# Editing a nanobody against an alphaproteobacterial transcriptional regulator

The surface covered by this nanobody, on a transcriptional regulator from Alphaproteobacteria, consisted of helical patches, neighboring loops and a little strand. It mixed nonpolar side chains with charged groups and exposed backbone.

Target sequence: MLSGIQIKMARSALDWSLKDLADACGLSEKTIRRLESERMIQSTTVKTLTLVKSTLEAAGIEFLGTPDDRPGIRIGRPSSKCE

Starting nanobody: QVQLQESGGGLVMTGGSLRLSCAVSGRLSAGGAVAWFRQAPGKEREFVSGMKLINEETYSADSVKDRFTISRDKTKNTVYLQMNSLKPEDTAVYYCAAARKFFAPTGPTPSAYDYWGQGTQVTVSS

Modelled complex:
């Protein structure tokens, strides 16, 4: 699914602090810090992970790979008008 | 920290065009946004057009979507609003605003923006 390092990569690309991401998600800084420390975020908080992931995607981040296969990010493309 | 200064306002005839500039002093966060708002006399400040800084994705109010274009010159640290096909109802004070972090649901909301310019008057005559 995602690794903590992918969340940290995304937050850093946006130049967001832990507090900024926590506020954007409606979560505590402690929760974000815990997620960022985990190699594979899967078992404890699917709902919380989905919220963090969608928040970062809405801010312009695309997640690439998996925790076990070239985990990464890239800058997302602008939305197309023709949809 | 971050200061915004609008310019380019003035008087223009209906159907005319005008380009507003917003000079940015200081550094804006990559995860932030710049937007234009406007306020007509006796009305609340309303969203016009904005841009996410990370990828330059734009978002605009439906009323101006096909007539106004927001753009950016990174080398001059300046954001522009190109206004075409102007109408008398576009008459307002136009404000440049910047947000440290962009959160899509609140993007059109004035309270989501941390820094504001002093405004520039646009008057569209018949």
């Amino acid at each position: 699914m995602l690794s903590g390092i992918q969340i940290k990569m995304a937050r850093s690309a946006l130049d967001w602090s832990l507090k900024d991401l926590a506020d954007a998600c409606g979560l505590s800084e402690k929760t974000i810090r815990r997620l960022e420390s985990e190699r594979m975020i899967q078992s404890t908080t699917v709902k919380t992970l989905t919220l963090v992931k969608s928040t970062l995607e809405a801010a312009g981040i695309e997640f690439l790979g998996t925790p076990d296969d070239r985990p990464g990010i890239r800058i997302g493309r602008p939305s197309s008008k023709c949809e | 920290q971050v200061q915004l200064q609008e310019s380019g306002g003035g008087l223009v005839m209906t159907g005319g065009s005008l380009r507003l500039s917003c000079a940015v002093s200081g550094r804006l966060s990559a995860g932030g946004a710049v937007a234009w708002f406007r306020q007509a006399p006796g009305k609340e400040r309303e969203f016009v057009s904005g841009m996410k800084l990370i990828n330059e994705e734009t978002y605009s109010a439906d009323s101006v979507k096909d007539r106004f274009t927001i753009s950016r010159d990174k080398t001059k640290n300046t954001v522009y609003l190109q206004m075409n096909s102007l109408k008398p109802e576009d008459t307002a004070v136009y404000y440049c605003a910047a947000a440290r972090k962009f959160f899509a649901p609140t993007g059109p909301t004035p309270s989501a923006y941390d820094y504001w310019g002093q405004g520039t008057q646009v008057t569209v005559s018949s």

Every structure and every verdict on binding here came from computation, not measurement. Numbering is sequential along each chain, with no antibody scheme.

At the start, the binder's CDR1 loop met target Leu14, CDR2 reached target Leu14, Ala58 and the stretch around Ile75, and CDR3 lay against target Trp16 and Asp20. Each variant was made from the best design up to that point, called the current lead.

## 1. S29I, A104L and G107Y

Binder Ser29 in CDR1 hydrogen-bonded to the backbone of target Leu14. In CDR3, Ala104 grazed target Ala58 and Gly107 had no steady contact. With S29I, A104L and G107Y, predicted affinity rose, and this variant became the current lead.

Ile29 gave up the hydrogen bond and rested against target Asp15, while Leu104 still only grazed the target and Tyr107 stayed clear. Added packing may have helped, though this comparison could not separate the edits.

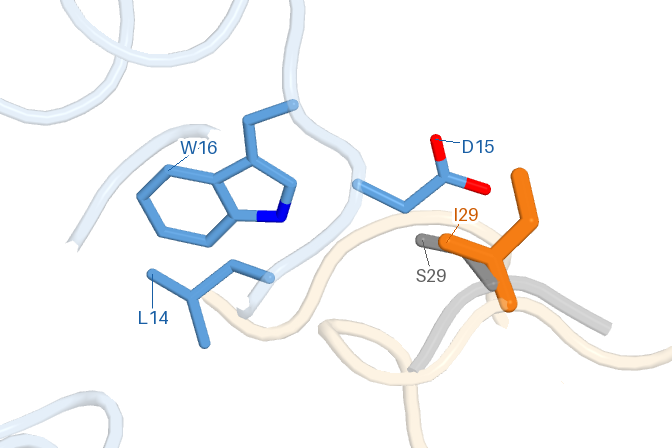
S29I beside target Leu14, Asp15 and Trp16, with the old side chain gray, the new one orange and target residues blue. These views use one predicted model apiece and draw its polar contacts as dashes; some don't hold up in repeat predictions, and the text doesn't count them.

## 2. A30S, T58S and F103L

Binder Ala30 in CDR1 brushed target Ala13 and Leu14, Thr58 in CDR2 had no steady partner, and Phe103 in CDR3 leaned on target Ala24. Under A30S, T58S and F103L, computed affinity went up, and all three were kept.

Ser30 settled against target Leu14, Leu103 retained the contact with target Ala24, and Ser58 remained unengaged. A closer CDR1 fit was one possible cause, but no edit was isolated.

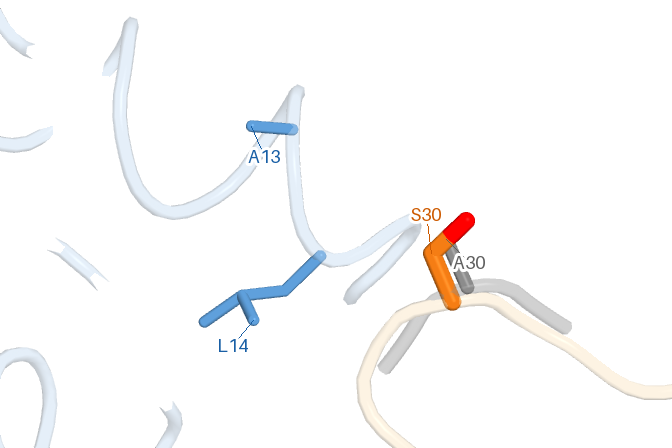
A30S beside target Ala13 and Leu14.

## 3. G31I

Binder Gly31 in CDR1 shared a backbone-to-backbone hydrogen bond with target Leu14. Swapping in G31I left a much weaker predicted binder, and the current lead stayed.

The variant could not be placed reliably on the target. Glycine lets backbones approach closely, and a branched side chain probably obstructed that approach.

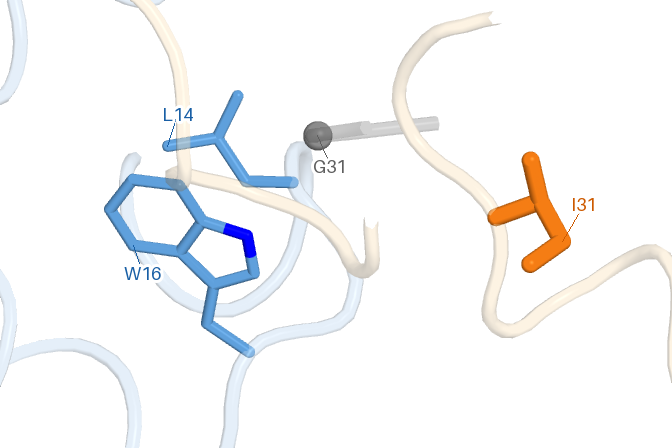
G31I laid onto the earlier design's pose, with target Leu14 and Trp16.

## 4. R100L

Binder Arg100 in CDR3 formed a salt bridge with target Asp20, and its backbone hydrogen-bonded to target Trp16. The expected effect of R100L on affinity was strongly detrimental, so it was dropped.

No dependable binding arrangement emerged. Leucine cannot pair with a carboxylate, which suggested that the salt bridge had helped anchor CDR3.

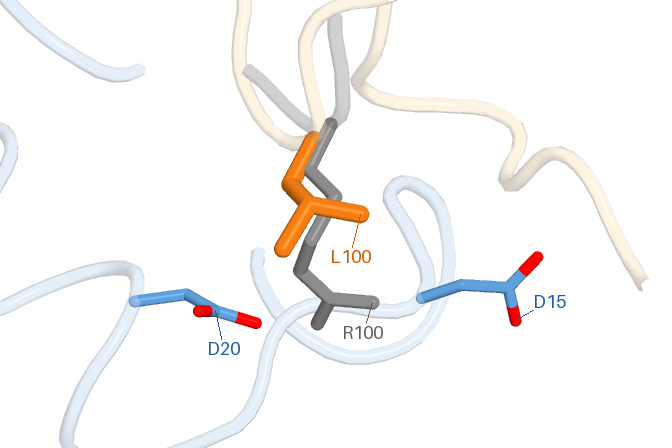
R100L near target Asp15 and Asp20.

## 5. G31L

G31L returned to the binder glycine that bonded to the backbone of target Leu14. Placed in the current lead, it appeared highly unfavorable to modelled binding and was discarded.

The binder's position was again uncertain. Leucine branches farther from the backbone than isoleucine, so the trouble seemed to go beyond branching geometry.

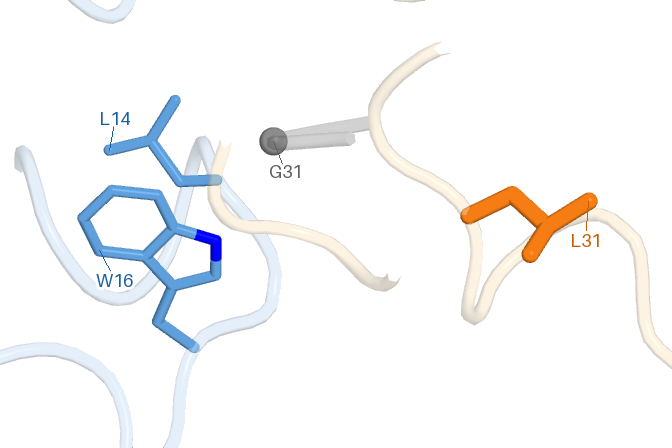
G31L overlaid on the earlier design's pose, near target Leu14 and Trp16.

## 6. G31Y

G31Y put an aromatic ring at the same backbone contact with target Leu14. When the binder carried it, predicted affinity fell sharply, and Gly31 was retained.

No convincing complex resulted. Tyrosine offers both a flat surface and a hydroxyl, but presumably neither made up for its bulk.

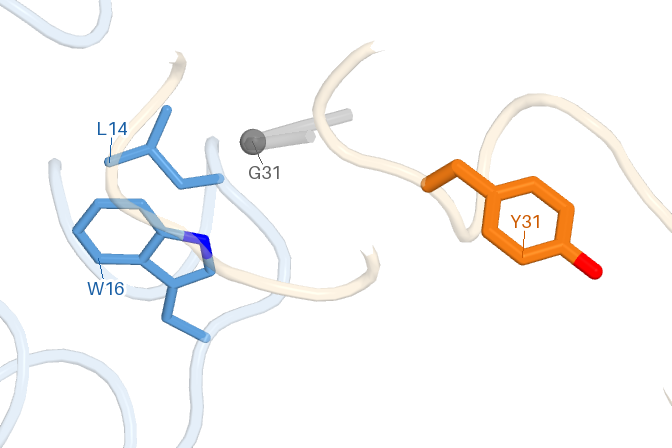
G31Y laid onto the earlier design's pose, beside target Leu14 and Trp16.

## 7. K52M

Binder Lys52 in CDR2 hydrogen-bonded to the backbone of target Ala58. Under K52M, modelled affinity went up, and the edit joined the current lead.

Met52 only skimmed target Ala59 and Gly60, but the interface shifted. Binder Glu57 moved from target Pro78 to Arg77, while binder Lys101 and Leu103 gained contact with target Ala24 and Ala58, respectively. Binder Ser30 lost its packing against target Leu14, and binder Asn55 its bond to target Gly76. Removing a charge while keeping a long side chain may have suited this largely nonpolar patch.

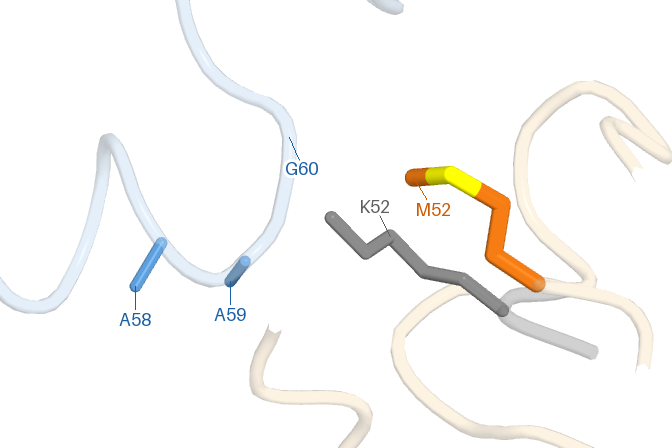
K52M near target Ala58, Ala59 and Gly60.

## 8. Y59F, F102S and L103Y

Binder Tyr59 in CDR2 had no steady contact. In CDR3, Phe102 rested on target Ala59, and Leu103 on target Ala58 and Ala59. Swapping in Y59F, F102S and L103Y gave a far weaker predicted binder, and none was kept.

Ser102 only brushed target Trp16 and Ala59, Tyr103 still covered both alanines, and Phe59 stayed clear. Contacts gained in CDR1 and CDR2 did not compensate. Losing the ring at 102 was a plausible cause, though the other edits could have contributed.

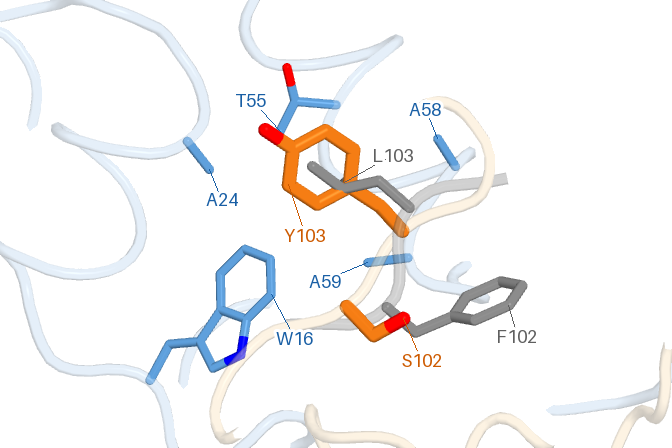
L103Y and F102S with target Trp16, Ala24, Thr55, Ala58 and Ala59.

## 9. M52T

Binder Met52 lightly touched target Ala59 and Gly60. In the current lead, M52T seemed very unfavorable to computed binding, so methionine stayed.

Thr52 made no lasting target contact. Since both lysine and methionine fared better, reach probably mattered here, and being uncharged was not enough.

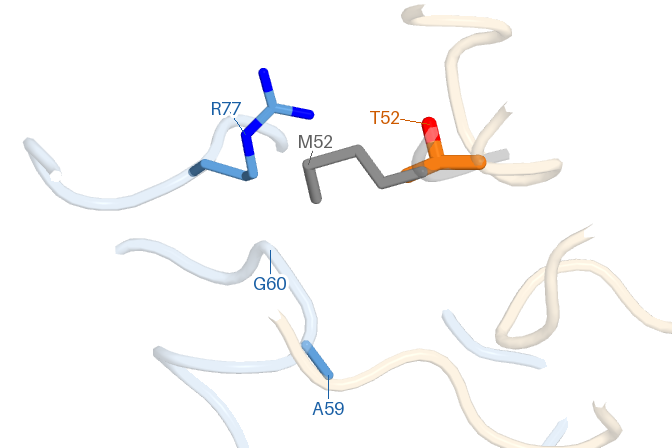
M52T near target Ala59, Gly60 and Arg77.

## 10. I54F, R100G and F102Y

Binder Ile54 in CDR2 nestled against target Ala13, Leu14 and Ile75. Binder Arg100 paired with target Asp20, and binder Phe102 met target Ala59. The predicted effect of I54F, R100G and F102Y on affinity was severely detrimental, and the variant was set aside.

It had no reliable orientation on the target. Removing the arginine echoed R100L, but the other two edits could also have hurt.

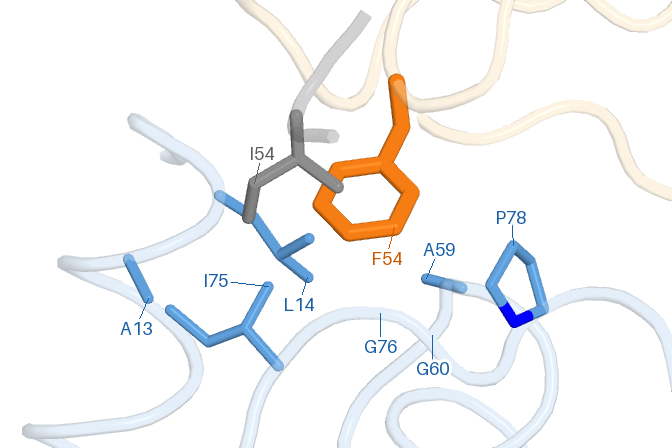
I54F amid target residues including Ala13, Leu14 and Ile75.

## 11. F102V

F102V shrank the binder side chain lying against target Ala59. With this edit, expected affinity fell steeply, and Phe102 was retained.

Val102 hardly reached that alanine. Binder Lys101 gained a salt bridge with target Asp20 but lost contact with target Ala24, and binder Ser30 and Met52 packed more closely. Because valine is also nonpolar, the ring's size or shape seemed to matter.

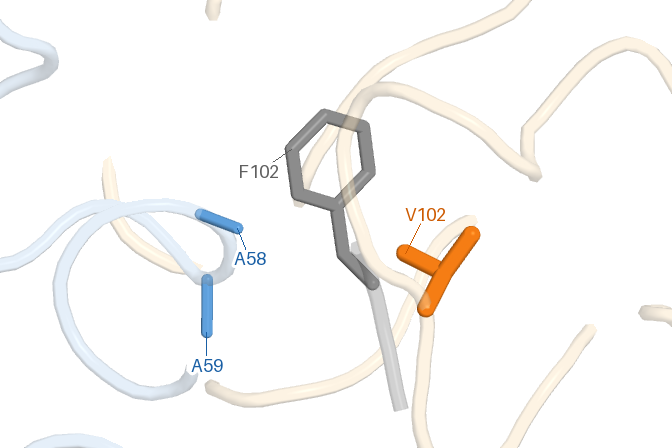
F102V beside target Ala58 and Ala59.

## 12. I54F

Here I54F came alone, replacing the binder isoleucine that touched target Ala13, Leu14 and Ile75. The swap left a much weaker binder in the prediction and was rejected.

Phe54 kept those partners and added target Gly60 and Ile61, while binder Ser30 gained hydrogen bonds to the target backbone. These contacts did not explain the loss. The larger ring may have strained the fit, a reminder that extra contact need not be favorable.

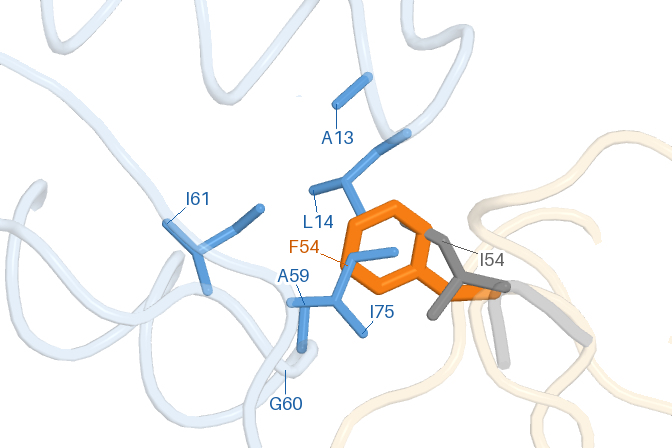
I54F with target Ala13, Leu14, Gly60, Ile61 and Ile75.

## 13. P108R

Binder Pro108 in CDR3 had no steady contact with the target. Introduced into the current lead, P108R appeared favorable to predicted binding and was carried forward.

Arg108 found no steady partner either. Binder Ile54 lost its packing against target Ala13, and binder Glu57 its packing against target Arg77, although that pair was salt-bridged in the resulting design. The contacts offered no clear explanation, but replacing a rigid proline might have let CDR3 settle differently.

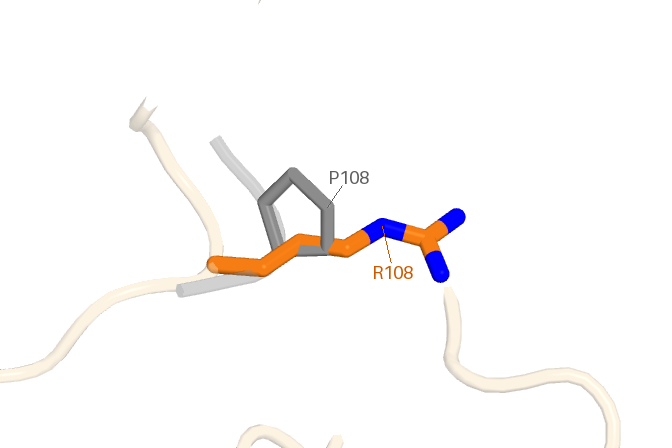
P108R, with no target residue close enough to be drawn.

## 14. I54T, Y59W and K101R

Binder Ile54 sat against target Leu14 and Ile75, binder Tyr59 grazed target Pro78, and binder Lys101 lay along target Trp16, Asp20 and Ala24. Under I54T, Y59W and K101R, computed affinity went far down, leaving the current lead unchanged.

Thr54 kept only target Ile75, and Trp59 met target Arg77. Arg101 gained a salt bridge with target Asp20 but lost target Ala24, and binder Arg100 lost its bond to target Trp16. Poorer nonpolar coverage at 54 may have contributed, though the edits were not separated.

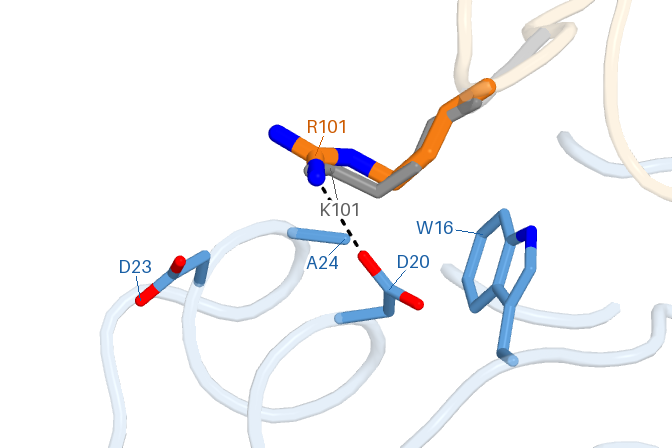
K101R near target Trp16, Asp20, Asp23 and Ala24.

## 15. Y59D, L103M and L104F

Binder Tyr59 skimmed target Pro78, and binder Leu103 covered target Ala58 and Ala59. Binder Leu104 by then shared a backbone hydrogen bond with target Ala58 and rested on target Pro78 and Ser79. Swapping in Y59D, L103M and L104F made a weaker predicted binder, which was not kept.

Asp59 formed a salt bridge with target Arg77, and Met103 added target Trp16. Phe104 retained the backbone bond and lay against target Ala58, Arg77 and Pro78. However, binder Gly31 and Arg100 both lost their hydrogen bonds to target Trp16, and binder Met52 left target Pro78, which perhaps outweighed the gains.

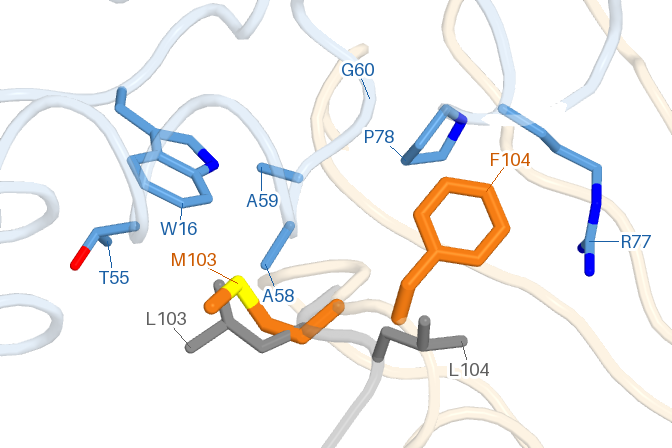
L104F and L103M with target Trp16, Ala58, Ala59, Arg77 and Pro78.

## 16. I29S

I29S restored the starting residue where binder Ile29 leaned on target Asp15. Its expected effect on affinity was detrimental, so isoleucine stayed.

Ser29 still touched that aspartate, and binder Glu57 regained packing against target Arg77. This reversal isolated a benefit from Ile29, plausibly its larger packing surface.

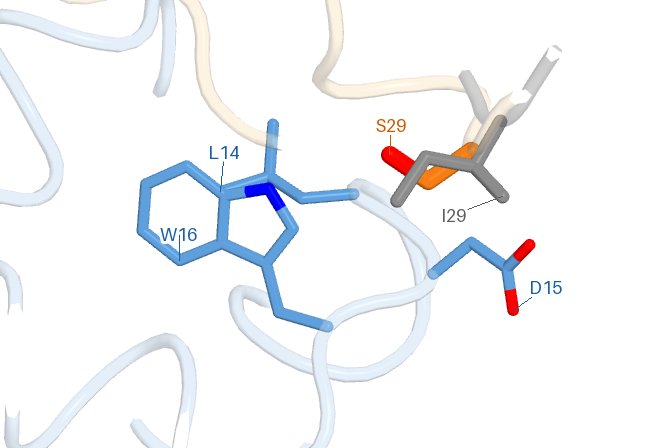
I29S beside target Leu14, Asp15 and Trp16.

## 17. G31Y, E57Q and P105Y

The backbone of binder Gly31 bonded to target Leu14 and Trp16. Glu57 in CDR2 paired with target Arg77, and Pro105 in CDR3 brushed target Ala58. Together, G31Y, E57Q and P105Y seemed highly unfavorable to modelled binding and were dropped.

The complex could not be modelled with confidence. G31Y alone had done similar damage in an earlier design, so little could be inferred about its companions.

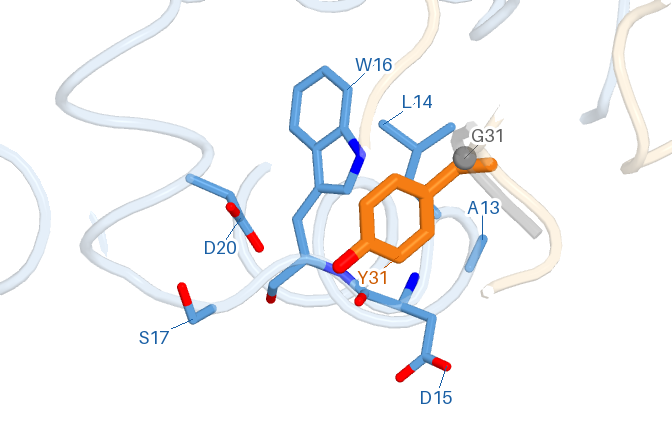
G31Y overlaid on the earlier design's pose, near target Leu14, Asp15, Trp16 and Asp20.

## 18. R27H, S30V and G31M

In CDR1, Arg27 formed a salt bridge with target Asp15, Ser30 grazed target Ala13, Leu14 and Asp15, and Gly31 bonded to target Leu14 and Trp16. When the binder carried R27H, S30V and G31M, predicted affinity fell greatly, and the current lead stood.

No trustworthy placement emerged, as with every replacement of Gly31. Even flexible methionine was probably too large, although losing Arg27 could also have mattered.

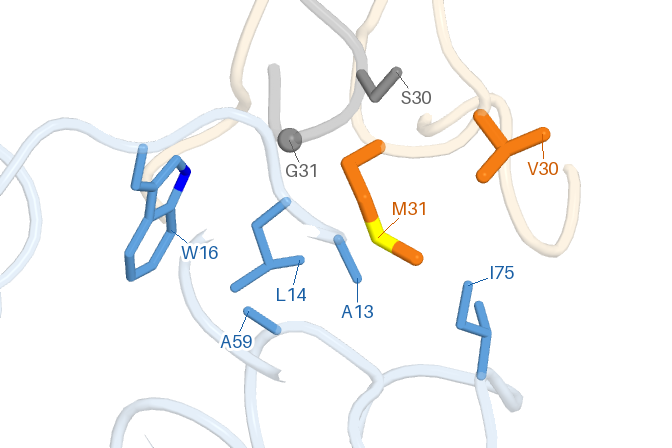
G31M and S30V with target Ala13, Leu14, Trp16, Ala59 and Ile75.

## What the predictions favored

The best design overall was variant 13, carrying S29I, A30S, K52M, T58S, F103L, A104L, G107Y and P108R. Its predicted binding was far better than the starting nanobody's, with moderate confidence in the modelled interface.

Final nanobody: QVQLQESGGGLVMTGGSLRLSCAVSGRLISGGAVAWFRQAPGKEREFVSGMMLINEESYSADSVKDRFTISRDKTKNTVYLQMNSLKPEDTAVYYCAAARKFLLPTYRTPSAYDYWGQGTQVTVSS

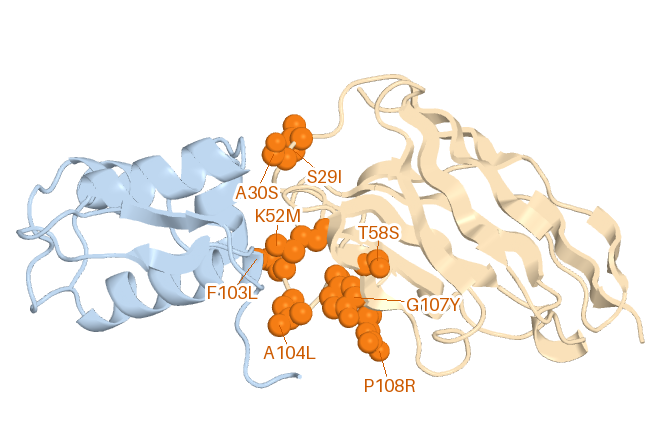
The whole final complex, with the target pale blue, the binder pale orange and side chains that differ from the start as orange spheres.

Around the target's Leu14 to Asp20 stretch, the predictions favored glycine at binder position 31 for close backbone bonding, arginine at 100 to pair with target Asp20, and isoleucine over serine at 29. Binder Lys101 lay across target Trp16. Salt bridges from binder Arg27 to target Asp15 and from binder Glu57 to target Arg77 were also present, though none of these three binder residues was edited alone.

Across the nonpolar surface, the predictions favored a long, uncharged methionine at binder position 52, a medium-sized isoleucine at 54 and a phenylalanine ring at 102. Binder Leu103 and Leu104 covered the area around target Ala58 and Pro78, although their individual contributions remained unresolved.

The edits to avoid were bulk at binder position 31, loss of the arginine at 100, short side chains at 52 or 102, and an aromatic ring at 54. Preserving the backbone bonds and matching side-chain size to each patch appeared to matter more than adding contacts.